Designing a minibinder for a Phyllosticta ergosterol biosynthesis protein-like protein

A tryptophan, with its broad indole ring, stands on an early helix of the target, an ergosterol biosynthesis protein-like protein from Phyllosticta. Around it lies a largely helical site that mixes greasy and polar side chains. The binder has 65 residues and three helices. All structures and binding effects here are computed, and none is measured.

Target sequence: MSSLLSYLPQAEGLLPKWLFQIGITAVGNLVQAYKTLQFTAQVYMSPDERVKPPPGASHPSLTSPLHSRTFGTWTLLQGLVRLYASYHVHEAGWYQLALITNVVAMWHFGSEWLLFGSVKWNKGLAAPVTVSVLTTAWMLLQYSEYVKA

Starting binder: YIEFEPNEEDEKLVEAAAKALAEFPAELIKKTPGASKLSVKLFSILSKILVKSLKETGFFRAVLN

Co-folded model of the target and the binder:
Amino acid sequence: MSSLLSYLPQAEGLLPKWLFQIGITAVGNLVQAYKTLQFTAQVYMSPDERVKPPPGASHPSLTSPLHSRTFGTWTLLQGLVRLYASYHVHEAGWYQLALITNVVAMWHFGSEWLLFGSVKWNKGLAAPVTVSVLTTAWMLLQYSEYVKA
Amino acid sequence: YIEFEPNEEDEKLVEAAAKALAEFPAELIKKTPGASKLSVKLFSILSKILVKSLKETGFFRAVLN
Repeated sequence: MSSLLSYLPQAEGLLPKWLFQIGITAVGNLVQAYKTLQFTAQVYMSPDERVKPPPGASHPSLTSPLHSRTFGTWTLLQGLVRLYASYHVHEAGWYQLALITNVVAMWHFGSEWLLFGSVKWNKGLAAPVTVSVLTTAWMLLQYSEYVKA
Repeated sequence: YIEFEPNEEDEKLVEAAAKALAEFPAELIKKTPGASKLSVKLFSILSKILVKSLKETGFFRAVLN
């Protein structure tokens, strides 16, 4: 336990530790996305109501194995940005890049929901949306405390 | 080739990860003296949501992506 804790970001406050934690979670997502369609398939759903949903989904999935691997690879990239930013929270570039990962994700899922119809609001979306909004708000509120002019 | 369903080994990894993530928040708060009341509250809430989501779905998806 204590030896693993020495690898955590040592910058003051809990925000760097949270960024580290969500960055590490992205590695788990990468592994899942390469091993199974079960989870990624539920993120993207066909707008065509006539197609049968896969097991455990409310709508037919749009996800292929290649798409799932691409999703996981993208998740890893953003996780790495947040992971490195967790050690560099005083550097404006890294802090801003971590914020940008949230903007990119919001654009992708917002556009897929409202413009393209490939993402449907469902119970599994509530947690990621809540976490993304709160993390973004937290980072904006503490920006001047970490990044000093 | 990717399967739709996780195998037994994957389910065990999810359970182990969820257990670890449930235990880390209290330890990290203890090791971060001087953290503001707001940051402690946000960290606790976000960590609980992450653990709950992982336990309920098995999906390592903390943020939109």

Each trial mutates the parent, the best design so far, beginning with the starting binder. Mutated residues always belong to the binder, and the residues they touch belong to the target.

Trial 1 is F4Y+S39G+L46A. The backbone of loop residue Phe4 hydrogen-bonds to Thr36. In helix 2, Ser39 rests on Trp138, and Leu46 meets Trp18, Val131, Leu134 and Trp138. Is any binding penalty predicted?

Result: None, and no bonus either, so the parent stays. Tyr4 meets Gln38, Gly39 grazes Leu14 and Trp138, and Ala46 keeps only Trp18. New contacts with the target's Leu141 and Gln142 may offset the losses.

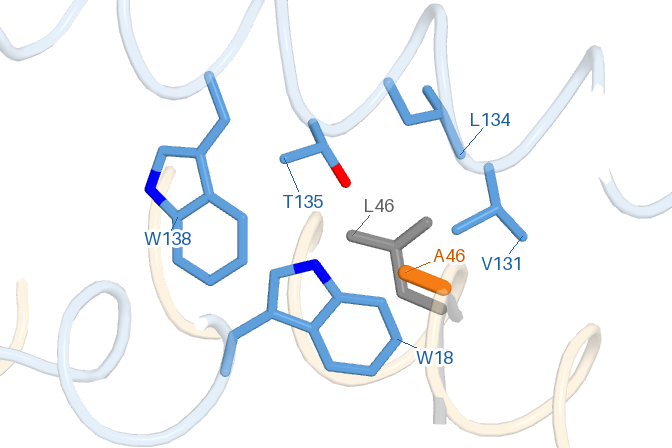
L46A beside Trp18, Val131, Leu134 and Trp138, with the old side chain gray, the new one orange and target residues blue. The close-ups each come from a single predicted structure, whose polar contacts are dashed; the description keeps to bonds found in a majority of the models.

Trial 2 is F60S. In helix 3, Phe60 lies against Thr25, Gly28, Asn29 and Gln32. Judge the variant: does predicted binding drop?

Result: Yes, it drops sharply, and no reliable bound arrangement emerges. A small, polar serine probably cannot replace the ring's broad cover of this helix.

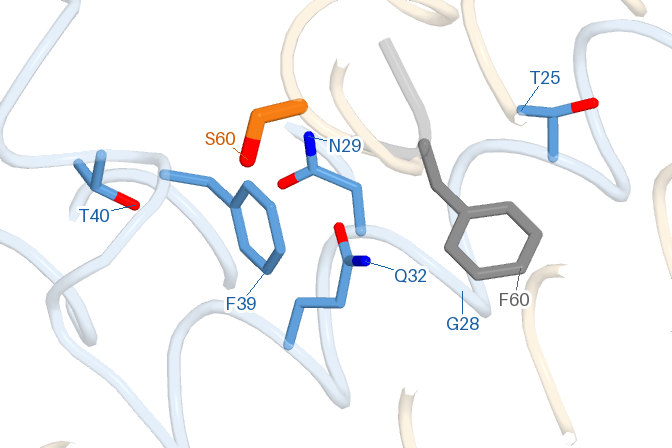
F60S, laid onto the parent's pose, near Thr25, Gly28, Asn29 and Gln32.

Trial 3 is P25N+S39G+I45L. Pro25 in helix 1 has no lasting contact, Ser39 rests on Trp138, and Ile45 in helix 2 skims Leu134. Does the variant show enhanced predicted affinity?

Result: Yes, enhanced, and it becomes the parent. Asn25 hydrogen-bonds to Gln21, Leu45 settles against Leu134, and Gly39 only brushes Leu14 and Trp138. The binder shifts, bringing its Tyr1 onto the target's Tyr34 and Lys35 and breaking a salt bridge to that lysine. No single mutation can take the credit.

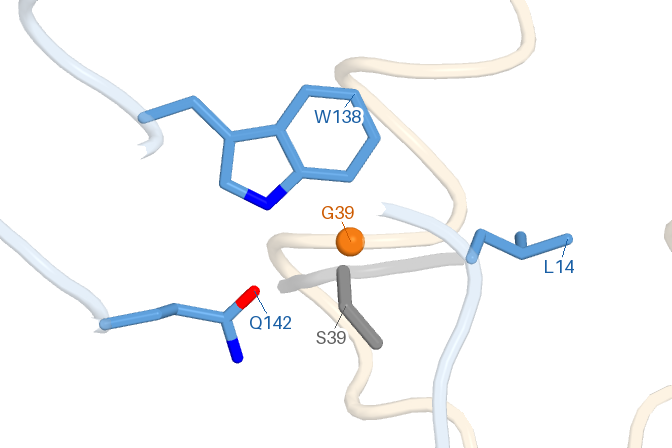
S39G beside Leu14, Trp138 and Gln142.

Trial 4 is I2V+L42I+F43L. The backbone of loop residue Ile2 hydrogen-bonds to Lys35 and Thr36. In helix 2, Leu42 touches Trp138, and Phe43 spans Leu14, Trp18 and Trp138. Any predicted penalty?

Result: Yes, a large one. Ile42 and Leu43 keep the same partners, but Val2 loses the hydrogen bonds, the pose moves, and the binder's Tyr1 loses contacts. Leucine may also suit two tryptophans less well than an aromatic ring does.

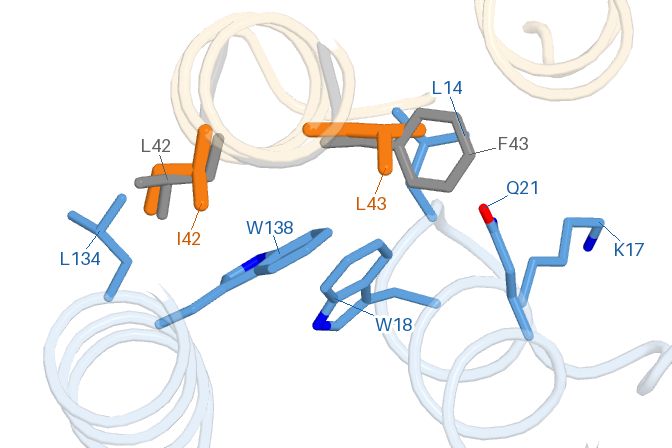
F43L and L42I among Leu14, Trp18, Leu134 and Trp138.

Trial 5 is I2D, replacing the isoleucine whose backbone bonds to Lys35 and Thr36. Does modelled binding drop?

Result: No, it climbs, and this is the new parent. Asp2 only grazes Lys35, while the binder's Glu27 reaches the target's Met1 and its Thr57 backbone bonds to the target's Gln38. A negative charge near lysine might help, but no salt bridge appears, so the cause is uncertain.

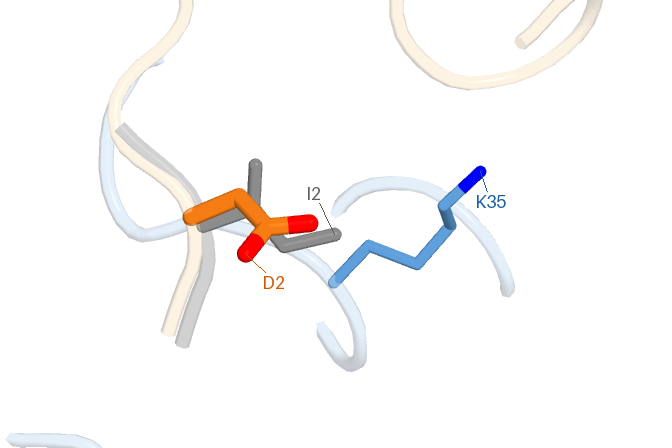
I2D beside Lys35.

Trial 6 is L50F. Leu50, in helix 2, sits against Trp18 and Gln21. Is predicted affinity enhanced over the parent?

Result: No, diminished. Phe50 additionally reaches Ile22 and Thr25, but the binder's Leu54 loses Thr25 and its Thr57 loses Gln38. The larger ring seems to gain its contacts at its neighbors' expense.

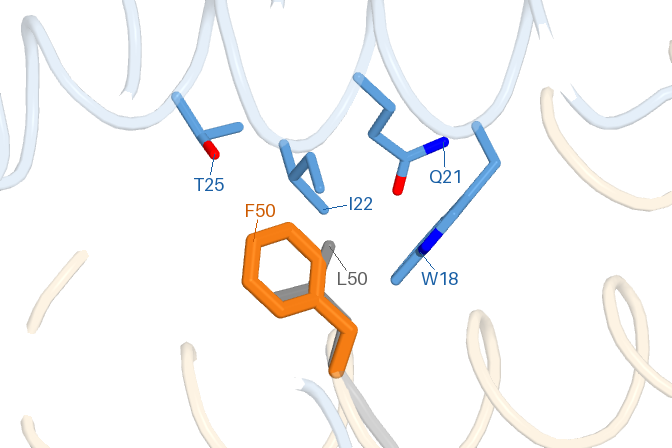
L50F against Trp18, Gln21, Ile22 and Thr25.

Trial 7 is D2I+E3D+L46A. Asp2 grazes Lys35, Glu3 has no regular partner, and Leu46 meets Trp18, Val131, Leu134 and Trp138. Is a binding penalty expected?

Result: Yes, a penalty. Ile2 recovers its backbone bonds, Asp3 brushes Gln38, and Ala46 holds only Trp18. Alanine probably leaves a hydrophobic gap, but L46A was tolerated in trial 1, and reversing I2D could also account for the decline.

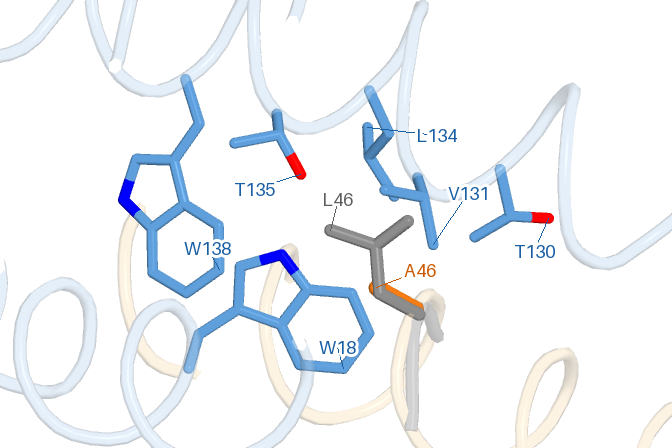
L46A facing Trp18, Val131, Leu134 and Trp138.

Trial 8 is V40Y+L45F+I49L, all in helix 2. Val40 touches Leu14, Leu45 touches Leu134, and Ile49 touches Ala127. Judge this variant: does computed binding fall?

Result: Yes, it falls. All three positions keep their partners, and Phe45 and Leu49 add Thr130. These contacts do not explain the loss.

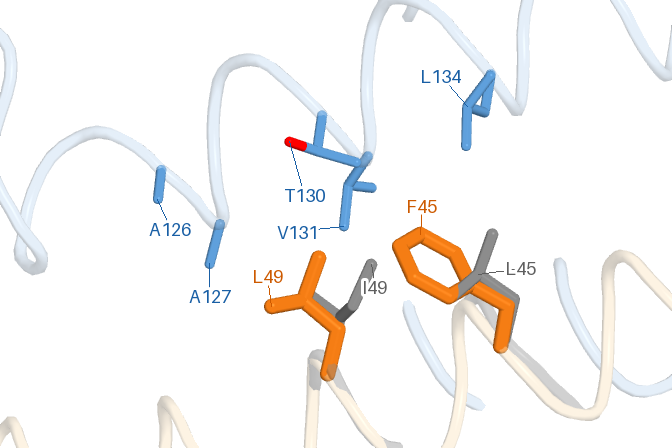
I49L and L45F along Ala127, Thr130, Val131 and Leu134.

Trial 9 is L54D. Leu54, late in helix 2, leans on Thr25. Does the variant bind more strongly in the prediction?

Result: No, far more weakly. Asp54 hardly reaches Thr25, and contacts with the target's Leu5 and Gln38 disappear. Leucine can cover threonine's methyl group, whereas a carboxylate probably pays to shed water there with no opposite charge to meet.

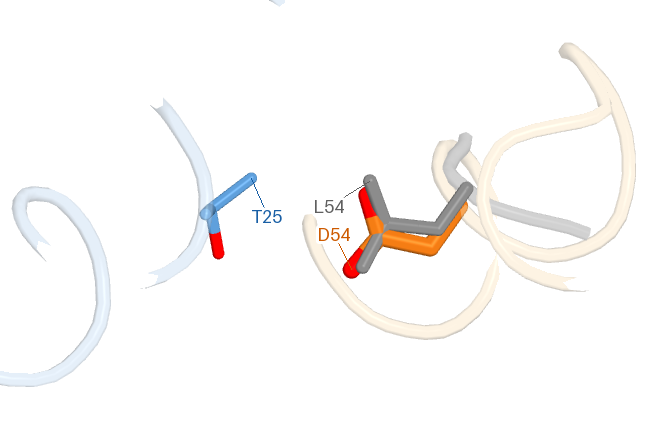
L54D beside Thr25.

Trial 10 is F43V+L45M+E56L. Phe43 spans Leu14, Trp18 and Trp138, Leu45 touches Leu134, and Glu56, also in helix 2, skims Gln38, Gln42 and Lys123. Any modelled binding penalty?

Result: Yes, a heavy one. Val43 no longer reaches Trp18 and Met45 loosens from Leu134, although Leu56 contacts Lys123 and bonds to Gln42 through its backbone. Thinner hydrophobic packing is a plausible cause.

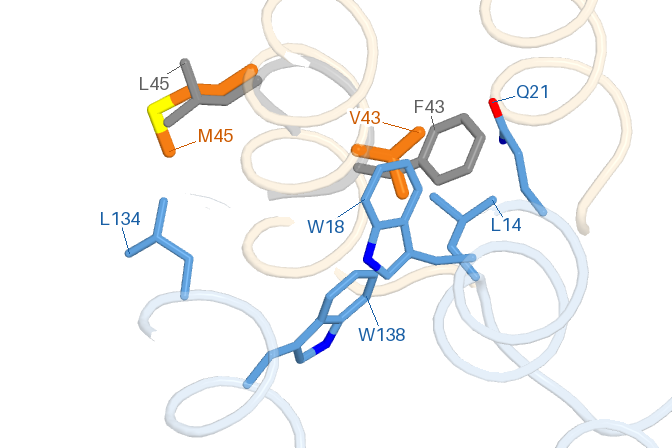
F43V and L45M near Leu14, Trp18, Leu134 and Trp138.

Trial 11 is D2I+G39S+L45I, restoring three starting residues. Asp2 grazes Lys35, Gly39 brushes Leu14 and Trp138, and Leu45 touches Leu134. Does predicted binding drop?

Result: Yes, steeply. Ile2 regains its bonds and Ser39 meets Trp138, but Ile45 slackens against Leu134, and the binder's Leu38 loses the target's Leu141. Only P25N remains from the earlier gains, which suggests that it cannot sustain them alone.

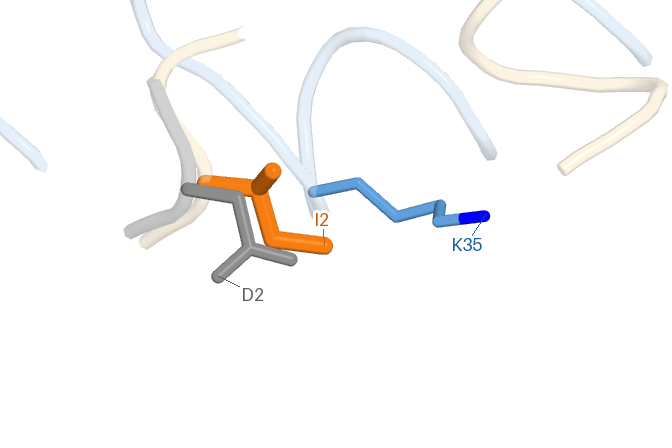
D2I next to Lys35.

Trial 12 is L28Y+A35V+F59W. Leu28 in helix 1 touches Lys17, Ala35 in a loop touches Leu14, and Phe59 in helix 3 covers Thr25, Gly28 and Asn29. Is computed affinity enhanced?

Result: No, diminished. Tyr28 adds Leu8, Val35 keeps Leu14, and Trp59 hydrogen-bonds to Asn29 and the Thr25 backbone. Yet the binder's Glu27 and Lys31 lose the target's Met1 and Leu5, perhaps because added bulk displaces helix 1.

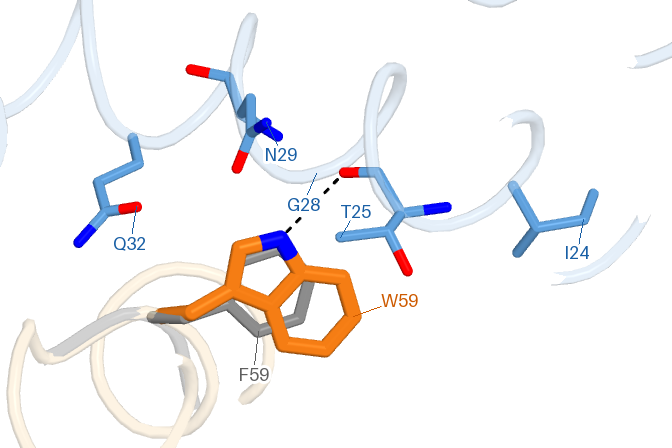
F59W against Thr25, Gly28, Asn29 and Gln32.

Trial 13 is F24N+A35K+F43W. Phe24 in helix 1 covers Met1 and Leu5, Ala35 touches Leu14, and Phe43 spans Leu14, Trp18 and Trp138. Is any penalty predicted?

Result: Yes, a severe one. Asn24 finds no stable partner, Lys35 of the binder stays on Leu14, and Trp43 adds Lys17. The pose shifts, and the bond from the binder's Asn25 to Gln21 breaks. Lost hydrophobic cover at position 24 or crowding at 43 could be responsible.

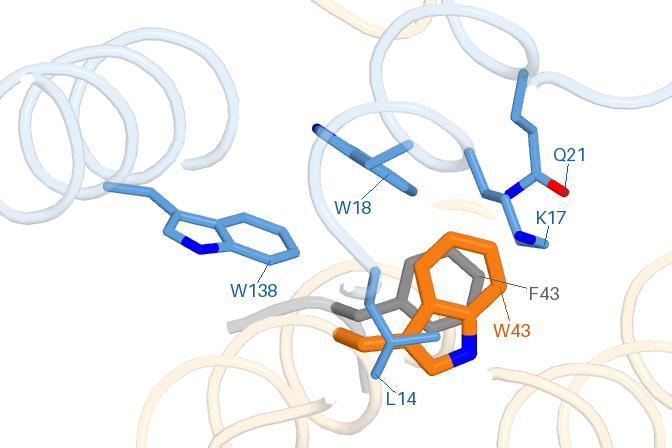
F43W among Leu14, Lys17, Trp18 and Trp138.

Trial 14 is D2I+F4Y+K41F. Asp2 grazes Lys35, Phe4 lies on Thr36, and Lys41 in helix 2 makes no steady contact. Judge the variant: does modelled binding drop?

Result: Yes, it drops. Ile2 recovers its bonds, Tyr4 adds a backbone bond to Gln38, and Phe41 remains unengaged. The contacts gained with I2D vanish, and a greasy ring without a partner probably offers nothing in return.

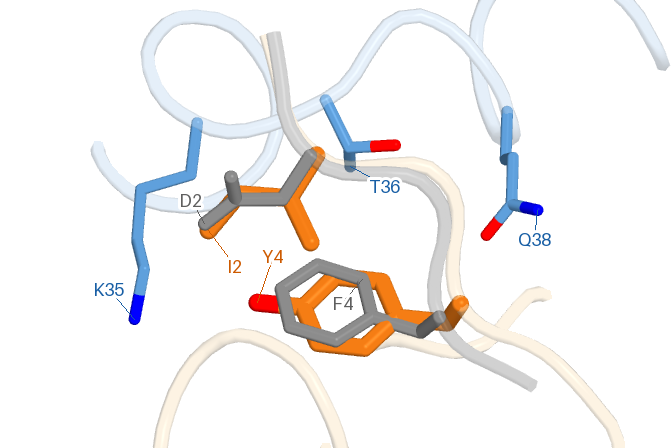
F4Y and D2I beside Lys35, Thr36 and Gln38.

Trial 15 is L38A+L42R+N65K. In helix 2, Leu38 touches Leu141 and Leu42 touches Trp138, while the terminal Asn65 skims Lys35. Does predicted affinity exceed the parent's?

Result: No, it falls short. Ala38 lets go of Leu141, Arg42 stays on Trp138, and Lys65 skims the target's Lys35. Reduced hydrophobic contact and neighboring positive charges may both contribute.

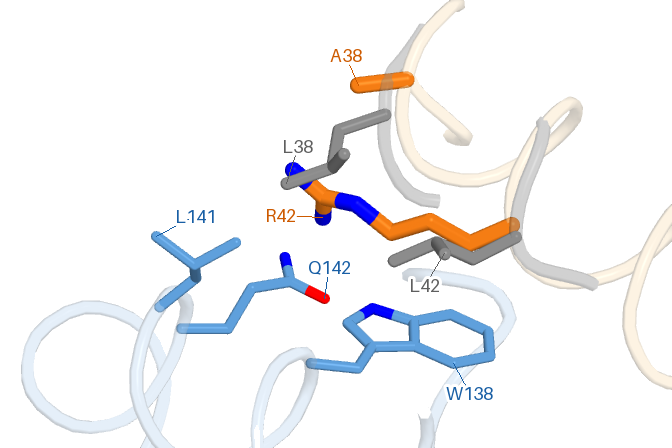
L42R and L38A near Trp138, Leu141 and Gln142.

Trial 16 is G39L. Gly39 makes only glancing contact with Leu14 and Trp138. Any computed binding penalty?

Result: Yes, a penalty. Leu39 presses against Trp138 and Gln142, but the binder's Leu38 loses Leu141 and its Val40 loses Leu14. A bulky side chain here probably holds this stretch of helix 2 away from the target.

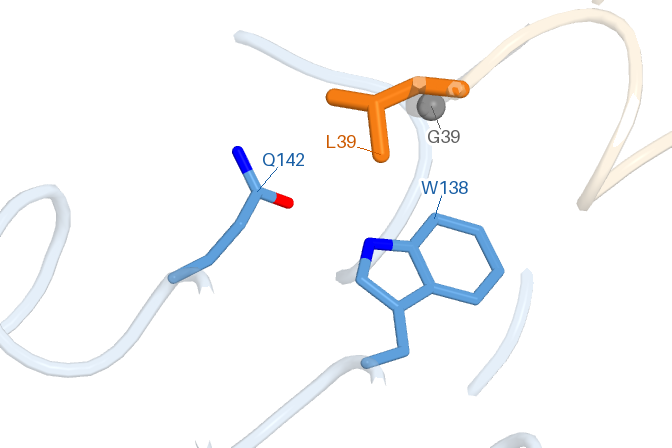
G39L against Trp138 and Gln142.

Trial 17 is Y1Q+D2I+V40K. Tyr1 lies along Tyr34 through Leu37 and Pro65, Asp2 grazes Lys35, and Val40 touches Leu14. Does predicted binding drop?

Result: No, it climbs, making this the parent. Gln1 hydrogen-bonds to the backbones of Thr36 and Leu37, Ile2 bonds to Lys35 and Thr36 again, and Lys40 keeps Leu14. The binder's Pro33 also gains a backbone bond to the target's Gly13. Since D2I appeared in three weaker variants, the gain probably depends on its companions.

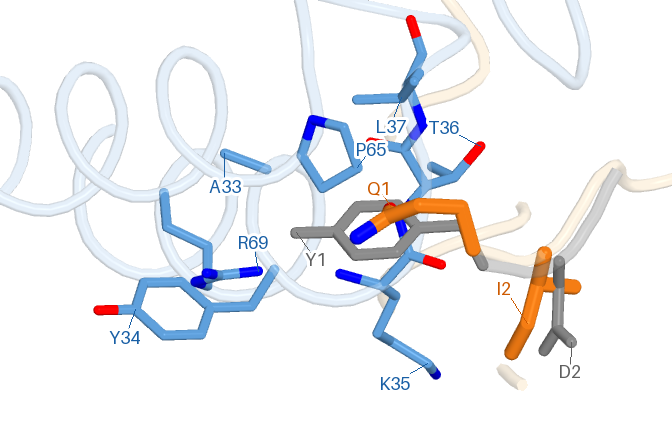
Y1Q and D2I along Tyr34, Lys35, Thr36, Leu37 and Pro65.

Trial 18 is L42W. Leu42 rests on Trp138. Does the variant show enhanced predicted affinity?

Result: No, diminished. Trp42 spreads across Leu134, Ala137, Trp138 and Leu141. The wider contact does not explain the decline, though the large ring may fit awkwardly.

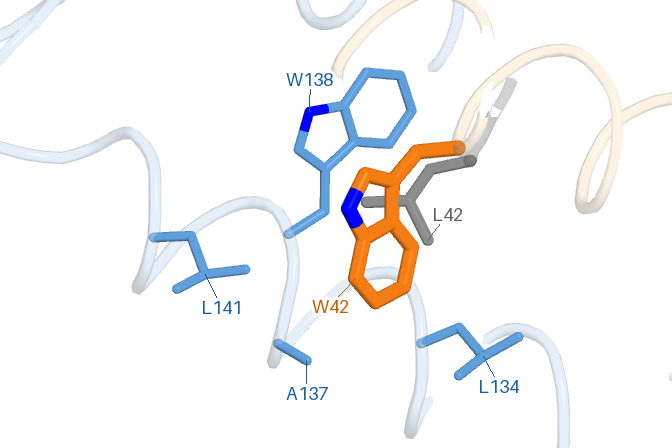
L42W over Leu134, Ala137, Trp138 and Leu141.

The best design comes from trial 17 and carries Y1Q+P25N+S39G+V40K+I45L relative to the start. It is predicted to bind far better, with a confidently modelled interface.

Final binder: QIEFEPNEEDEKLVEAAAKALAEFNAELIKKTPGASKLGKKLFSLLSKILVKSLKETGFFRAVLN

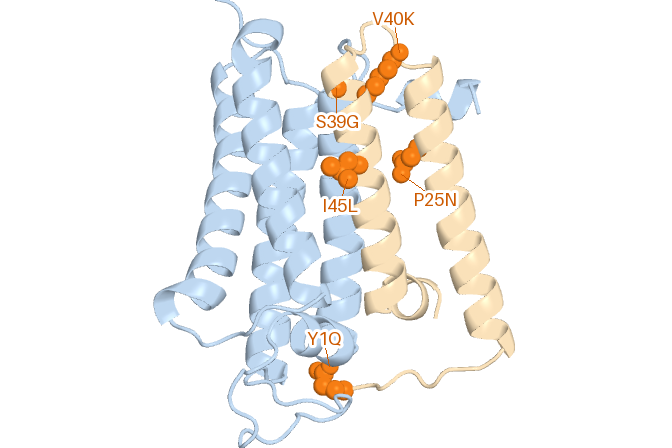
The final complex, with the target pale blue, the binder pale orange and side chains that differ from the start as orange spheres.

The predictions favor a hydrophobic helix 2 laid across the target's Leu14, Trp18, Leu134 and Trp138. Single mutations support leucine at binder positions 42 and 50, a nonpolar leucine at 54 against the target's Thr25, and glycine over leucine at 39. Combined mutations suggest keeping Phe43, Leu45 and, less certainly, Leu46.

Beyond that helix, the favored binder covers the target's Met1 and Leu5 with Phe24, and its Thr25, Gly28 and Gln32 with Phe59. The binder's Phe60 matters in the starting pose but is not among the final contacts. Hydrogen bonds secure the edges, from the binder's Asn25 to Gln21 and from its Gln1 and Ile2 to the target's Lys35 through Leu37. The predictions discourage a negative charge at position 54 and extra bulk at 39, 42 or 50, where touching more of the target comes with weaker modelled binding.